The target is a polymerase nucleotidyl transferase domain-containing protein from Actinomycetes.

Target sequence: MTIDFDTLMPQLRALCEKYDVVELSVFGSVARGSDGPDSDVDLLYLLKPDTQIGLEFFGFQEELEDLLGRKVDVVPKKYLHWFIRDAVLAEAKDLHVAA

Starting nanobody sequence: QVQLQESGGGLVQAGGSLRLSCAASGSISGMHLMGWYRQAPGKLRELVAAIFRHGFAVYADSVKGRFTISRDNAKNTVYLQMNSLKAEDTAVYYCNAQEYYVHGPTEYWGQGTQVTVSS

The predicted pose of the binder on its target:
Amino acid sequence: MTIDFDTLMPQLRALCEKYDVVELSVFGSVARGSDGPDSDVDLLYLLKPDTQIGLEFFGFQEELEDLLGRKVDVVPKKYLHWFIRDAVLAEAKDLHVAA
Amino acid sequence: QVQLQESGGGLVQAGGSLRLSCAASGSISGMHLMGWYRQAPGKLRELVAAIFRHGFAVYADSVKGRFTISRDNAKNTVYLQMNSLKAEDTAVYYCNAQEYYVHGPTEYWGQGTQVTVSS
């Protein structure tokens, strides 16, 4: 991967806590290691139960883009068709899982 | 308001090909996920294929190797190339699109297009 997630992990964790994100995973070309320096970052997220999606969705995406220096596409795990979700999870790499 | 317009359905002989198109129109910033579902008479609607904005695609096992999903983000249009069609592919095919907004995900459905595969 061209992104050093290990170095960014404290800041990623802080963002997830700020936005009530309990799971964050990367999928797509970044997760496969086939990304270029300009590739978008596909992220799968899960919110804390009973959290309403609102303006936080755009703020989370913007702060992730600022942190990663790349465009991101944030995808809600909760609302995916189960077969699509399973396909994504089969290649996804966890970045954050809340205790 | 977003509207999905399907085209490309019809009658085709087994072994033949069709290409379905679905264009999203209206006030949109781009669809995060677009795809196709199908429903045959007496059966539940099932996923056929879906593709994320950045190209990650998912296919039902029954169509892998025969169908190819693609999208043109500039046109907010998704395509389904259906090759080696079989009688069991006969169904109404529905375009589906999802957009993630400040008020949560919004899901859109097309009216459906009939695909009939004759033996």

All complexes described here are computed models, and every binding outcome is a prediction rather than a measurement.

The first design changes H to N at position 54, H to D at position 103 and P to V at position 105, numbering sequentially along the nanobody. It is predicted to boost binding. Binder H54 hydrogen-bonds to target D40, whereas N54 bonds to target D42. The backbone of D103 gains a hydrogen bond to target Y79, against which V105 rests as the proline did. Any of these mutations could be responsible, and together they form the parent sequence for the next design.

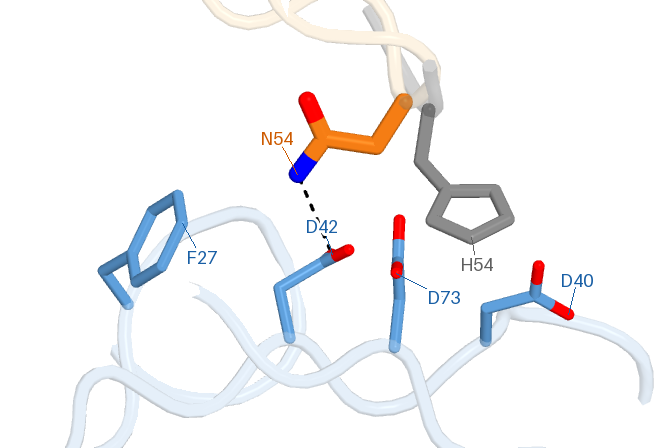
H to N at position 54 near target D40, D42 and D73, with the old side chain gray, the new one orange and target residues blue. Throughout, dashed lines are the polar contacts of just the one model drawn; only those that persist from model to model count as bonds in the text.

Changing F to L at position 52, V to P at position 102 and V to P at position 105 is predicted to diminish binding sharply. In the parent sequence, F52 meets target V75, L80, I84 and V88, while the valines contact target G54, F57 and Y79. The mutant cannot be placed reliably, so distortion of its CDR3 loop by the prolines is only a possibility.

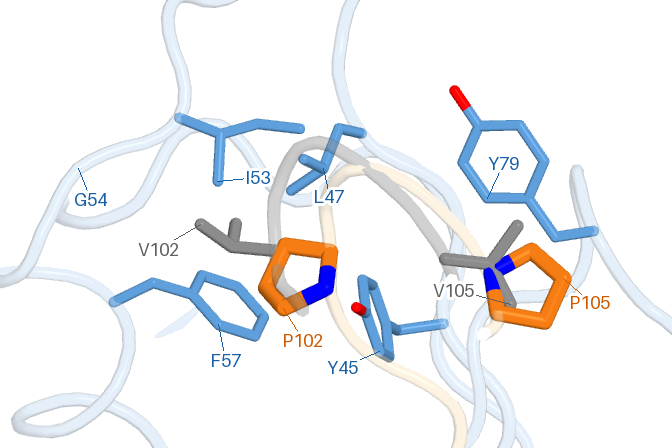
V to P at positions 102 and 105, with target G54, F57 and Y79.

A design with Y to R at position 59, Y to R at position 101 and V to N at position 105 is predicted to destabilize the complex greatly. Beforehand, Y59 grazes target F83, the Y101 backbone bonds to target Y45, and V105 leans on target Y79. Strongly polar replacements may suit these surroundings poorly, but no dependable model emerges.

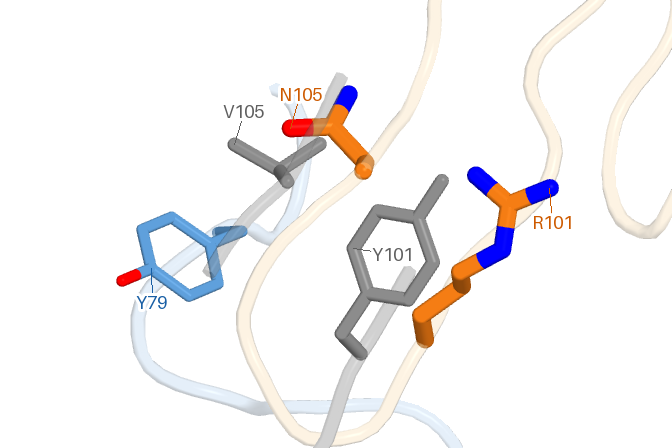
Y to R at position 101 and V to N at position 105, with target Y79.

Pairing H to E at position 32 with F to M at position 56 is predicted to diminish binding. Binder H32 lies at the edge of target D73 and V74, and F56 covers target F27, V88 and E91. The new arrangement is too uncertain to implicate either mutation, and the parent sequence stays.

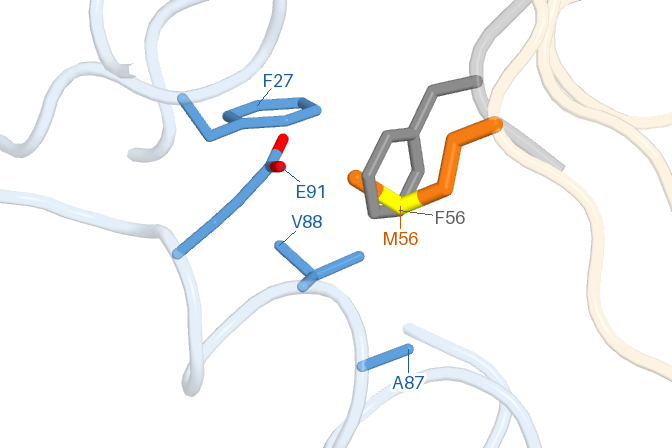
F to M at position 56, with target F27, V88 and E91.

Mutating V to L at position 58 and D to Y at position 103 is predicted to destabilize the complex. Binder L58 keeps target I84 and A87 but loses F83. Y103 preserves the backbone bond to target Y79 and adds contacts with target T51, I53 and G54, including a hydrogen bond. Extra contacts thus need not improve a design, and losing F83 may outweigh them.

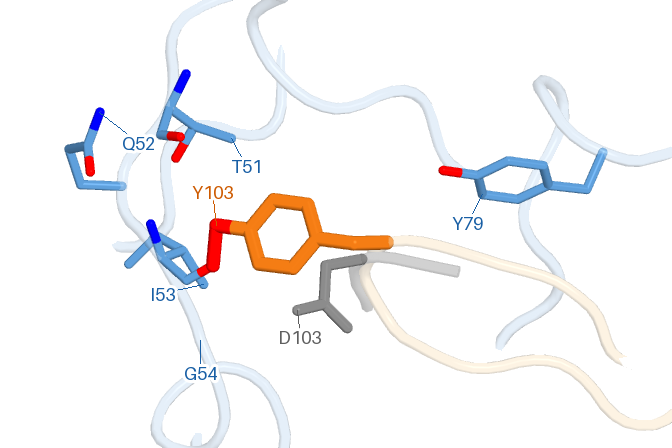
D to Y at position 103, with target T51, I53, G54 and Y79.

With D to G at position 103 and V to E at position 105, binding is predicted to diminish greatly. Both original residues engage target Y79, and their replacements cannot be located with confidence. Glycine may loosen the loop, while glutamate would put a charge where valine meets an aromatic ring.

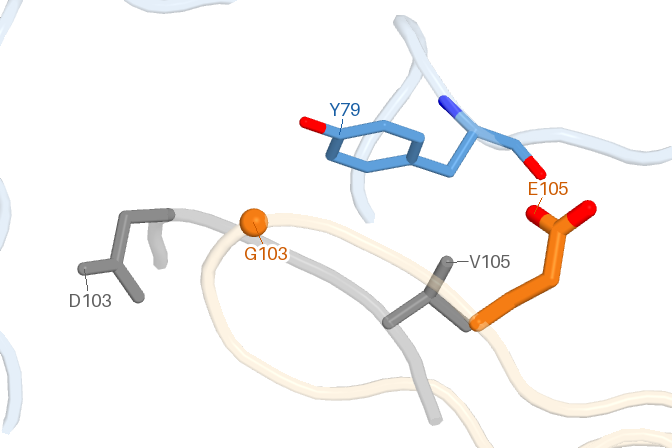
D to G at position 103 and V to E at position 105, with target Y79.

The next design combines F to M at position 56, Q to E at position 98 and V to Y at position 102, and is predicted to stabilize the complex. Where V102 reaches only target G54 and F57, the larger tyrosine also reaches target L47 and F58, plausibly covering this hydrophobic patch better. Flexible M56 trades target F27 for I84 and A87.

Target H81 also gains packing from binder E98 and L33, a hydrogen bond from binder Y37, and another to its backbone from binder Y100, although binder L47 and A50 lose contacts. The credit cannot be divided, and all three mutations enter the parent sequence.

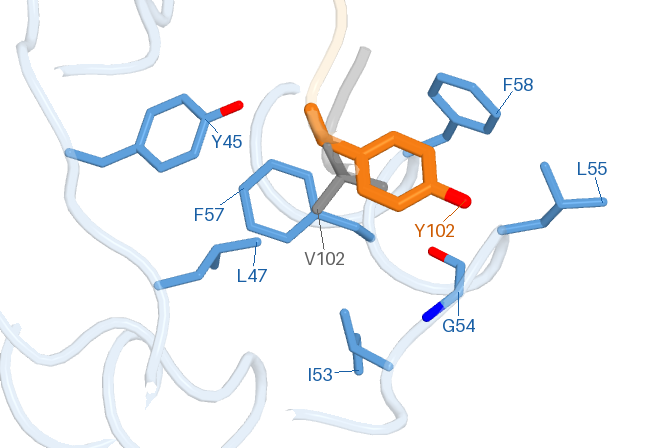
V to Y at position 102, with target L47, G54, F57 and F58.

Changing F to L at position 52 and E to A at position 99 is predicted to boost binding. Leucine retains target F27 and I84 but gives up V75, and position 99 has no lasting contact in either form. Elsewhere, binder H32 bonds to the backbone of target V74, and binder Y100 and V105 settle against target Y79, while E98 eases away from target H81. Smaller side chains may let the loops seat differently. Both mutations are carried forward.

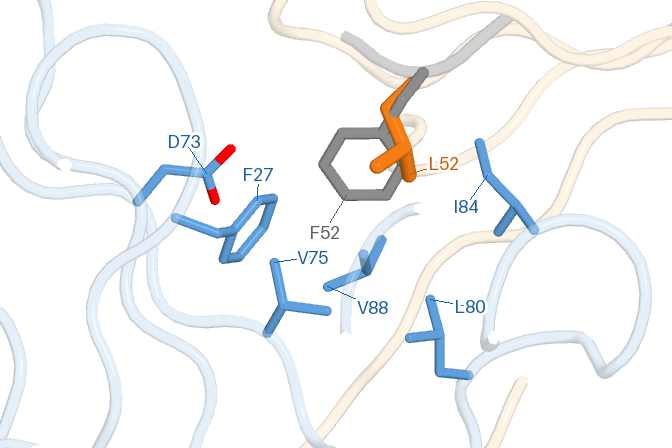
F to L at position 52, with target F27, V75 and I84.

Introducing L to Y at position 52 and G to Y at position 104 is predicted to destabilize the complex severely. L52 sits against target F27 and I84, and G104 skims target Y79. The tyrosines may crowd the interface, or the loop may need glycine's flexibility, but there is no trustworthy structure to check.

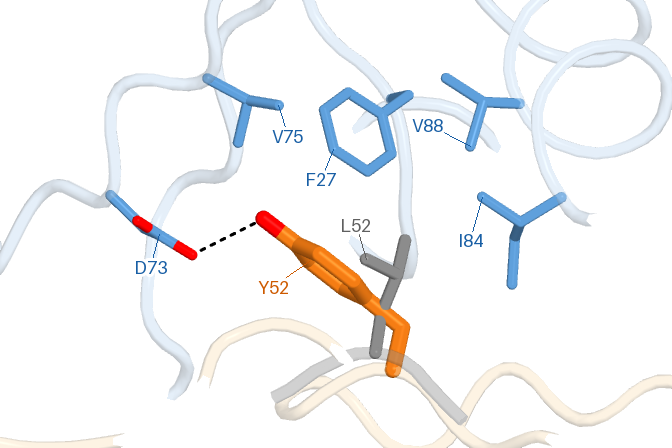
L to Y at position 52, with target F27, V75 and I84.

A design carrying L to E at position 52 and D to E at position 103 is predicted to diminish binding greatly. Its placement is unresolved. Because D103 now only brushes target Y79, the likelier cost is bringing a charge at position 52 against the nonpolar target residues F27 and I84.

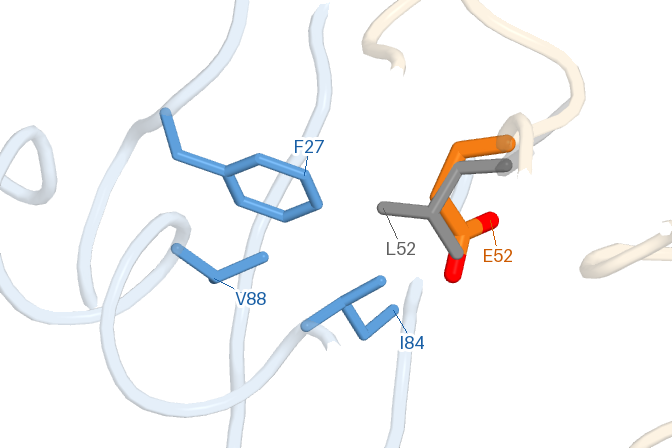
L to E at position 52, with target F27, I84 and V88.

Together, A to P at position 57, E to Q at position 98 and Y to P at position 102 are predicted to destabilize the complex strongly. Positions 57 and 98 make little or no contact before or after. P102 touches target I53 and F57 but loses target L47, G54 and F58, suggesting that the aromatic ring matters. Binder H32 also loses its hydrogen bond, and Y100 leaves target Y79.

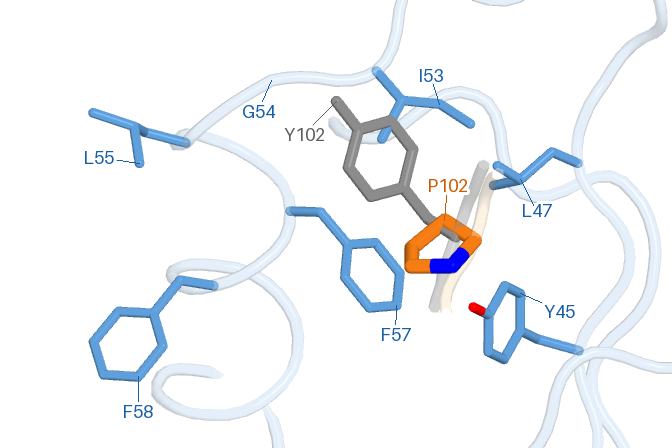
Y to P at position 102, with target L47, I53, F57 and F58.

Combining H to N at position 32 with E to Q at position 98 and Y to P at position 102 is predicted to diminish binding steeply. N32 loses the bond to target V74, although Q98 now rests on target H81. P102 reaches target I53, F57 and F58, but again misses the target L47 and G54 that tyrosine covers.

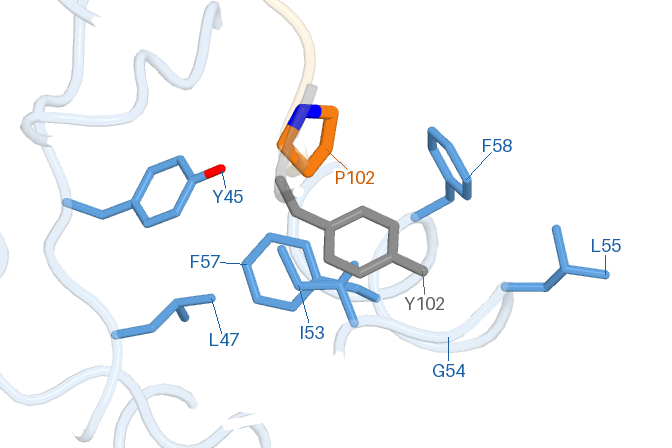
Y to P at position 102, with target L47, G54, F57 and F58.

Reverting L to F at position 52 and M to F at position 56 is predicted to destabilize the complex greatly. F52 regains target V75, while F56 lacks methionine's contact with target E91. Binder H32 and Y100 lose their holds on target V74 and Y79, respectively. Two rigid rings may shift how this version of the nanobody sits.

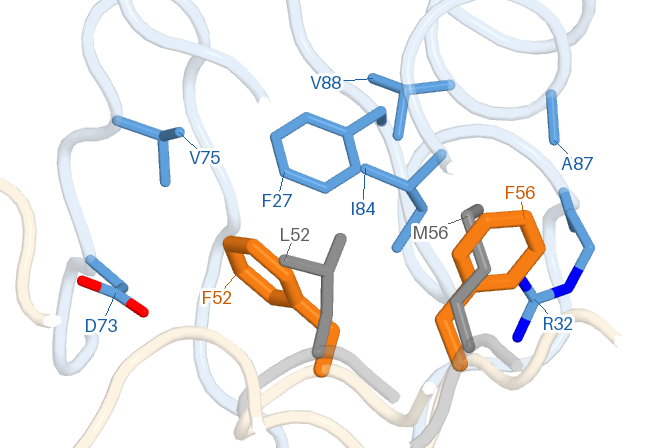
L to F at position 52 and M to F at position 56, with target F27, V75, I84 and V88.

The mutations L to I at position 52, Y to V at position 100 and Y to M at position 101 are predicted to diminish binding sharply. I52 keeps leucine's partners, and M101 picks up target F58. However, Y100 spans target V75, P76, Y79 and L80 and bonds to the H81 backbone, whereas the short valine retains only P76. This loss probably dominates, accompanied by lost hydrogen bonds from binder H32 and Y37.

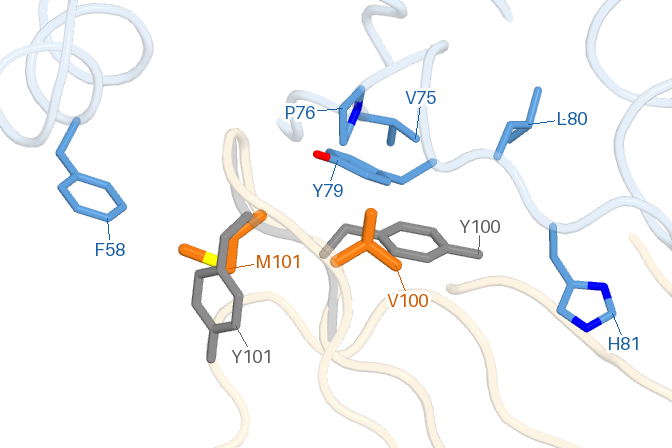
Y to V at position 100 and Y to M at position 101, with target F58, P76, Y79 and H81.

Changing N to A at position 54, M to D at position 56 and Y to R at position 100 is predicted to destabilize the complex severely. No reliable geometry results. Alanine cannot reproduce asparagine's side-chain hydrogen bonding at target D42, and the other mutations put charges at largely hydrophobic contacts, so each could contribute.

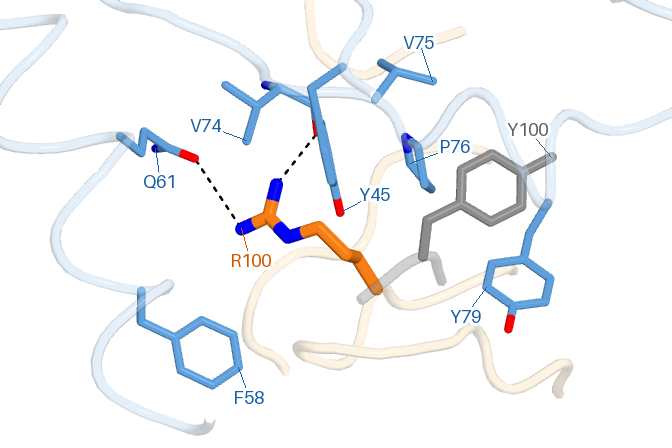
Y to R at position 100, with target V75, P76 and Y79.

With M to F at position 56, Y to P at position 102 and V to A at position 105, binding is predicted to diminish greatly. F56 keeps methionine's partners, but P102 contacts only target I53 and F57, and A105 scarcely reaches target Y79. Reduced packing by CDR3 is a plausible cause.

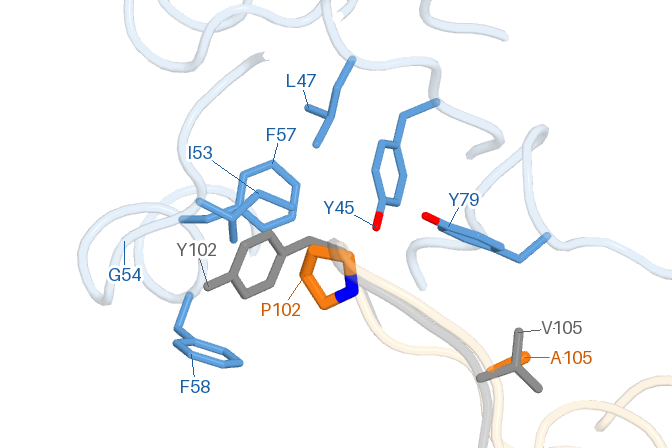
Y to P at position 102 and V to A at position 105, with target I53, F57, F58 and Y79.

Mutating H to E at position 32 and Y to L at position 59 is predicted to boost binding. E32 exchanges the bond to target V74 for packing against target V75, and lies near the like charge of target D73. Position 59 only grazes target F83 either way. These contacts do not explain the gain. Both mutations join the parent sequence.

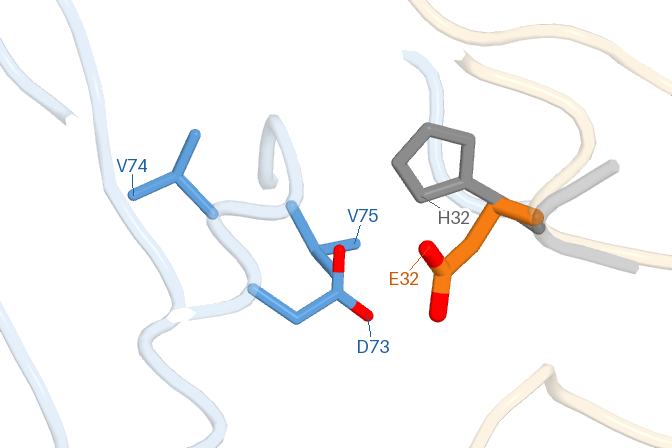
H to E at position 32, with target D73, V74 and V75.

A design with A to P at position 57 and E to Q at position 98 is predicted to destabilize the complex. Neither position changes its contacts, but binder M56 loses target I84, perhaps because the adjacent proline constrains the backbone. The penalty is milder than when this pair accompanies P102, which supports a role for Y102, although the parent sequences differ.

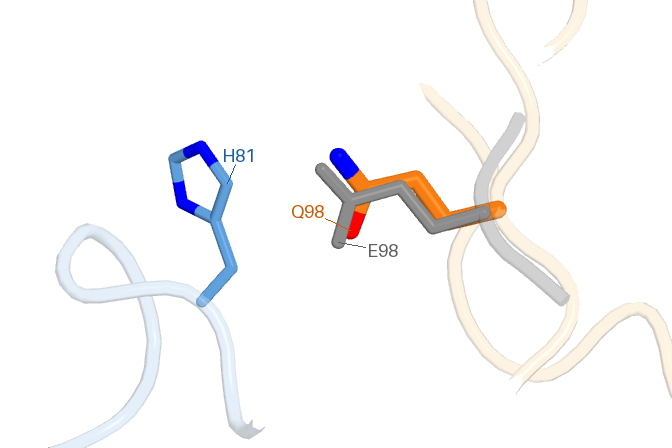
E to Q at position 98, with target H81.

The best design overall is the one that adds E32 and L59, and it is predicted to boost binding greatly over the starting nanobody. It also inherits L52, N54, M56, E98, A99, Y102, D103 and V105.

Final sequence: QVQLQESGGGLVQAGGSLRLSCAASGSISGMELMGWYRQAPGKLRELVAAILRNGMAVLADSVKGRFTISRDNAKNTVYLQMNSLKAEDTAVYYCNAEAYYYDGVTEYWGQGTQVTVSS

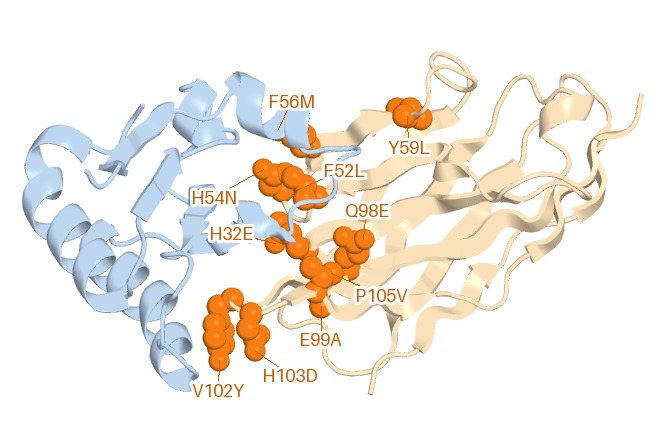
The whole final complex, with the target pale blue, the binder pale orange and side chains that differ from the start as orange spheres.

For this target, the predictions favor broad hydrophobic packing supported by polar contacts. In CDR3 they favor tyrosine at position 100, against target V75, P76, Y79 and L80, and at position 102, against target L47, G54, F57 and F58. Each tyrosine also hydrogen-bonds to the target backbone, at H81 and L55 respectively.

In CDR2, the models favor aliphatic side chains around target I84: leucine at 52, methionine at 56 and valine at 58. Nearby, binder R53 forms a salt bridge with target D73, and binder N54 hydrogen-bonds to target D42. Binder L33 and Y37 hold target H81, while binder L47 and A50 cover target F83.

The predictions disfavor designs that replace tyrosine at 100 or 102, put charges at 52, 56 or 105, restore phenylalanine at both 52 and 56, or introduce proline at 57 or 102. These preferences are inferred from grouped mutations, and context matters: E32, L52 and M56 each appear in a design predicted to diminish binding before returning, with different partners, in one predicted to boost it.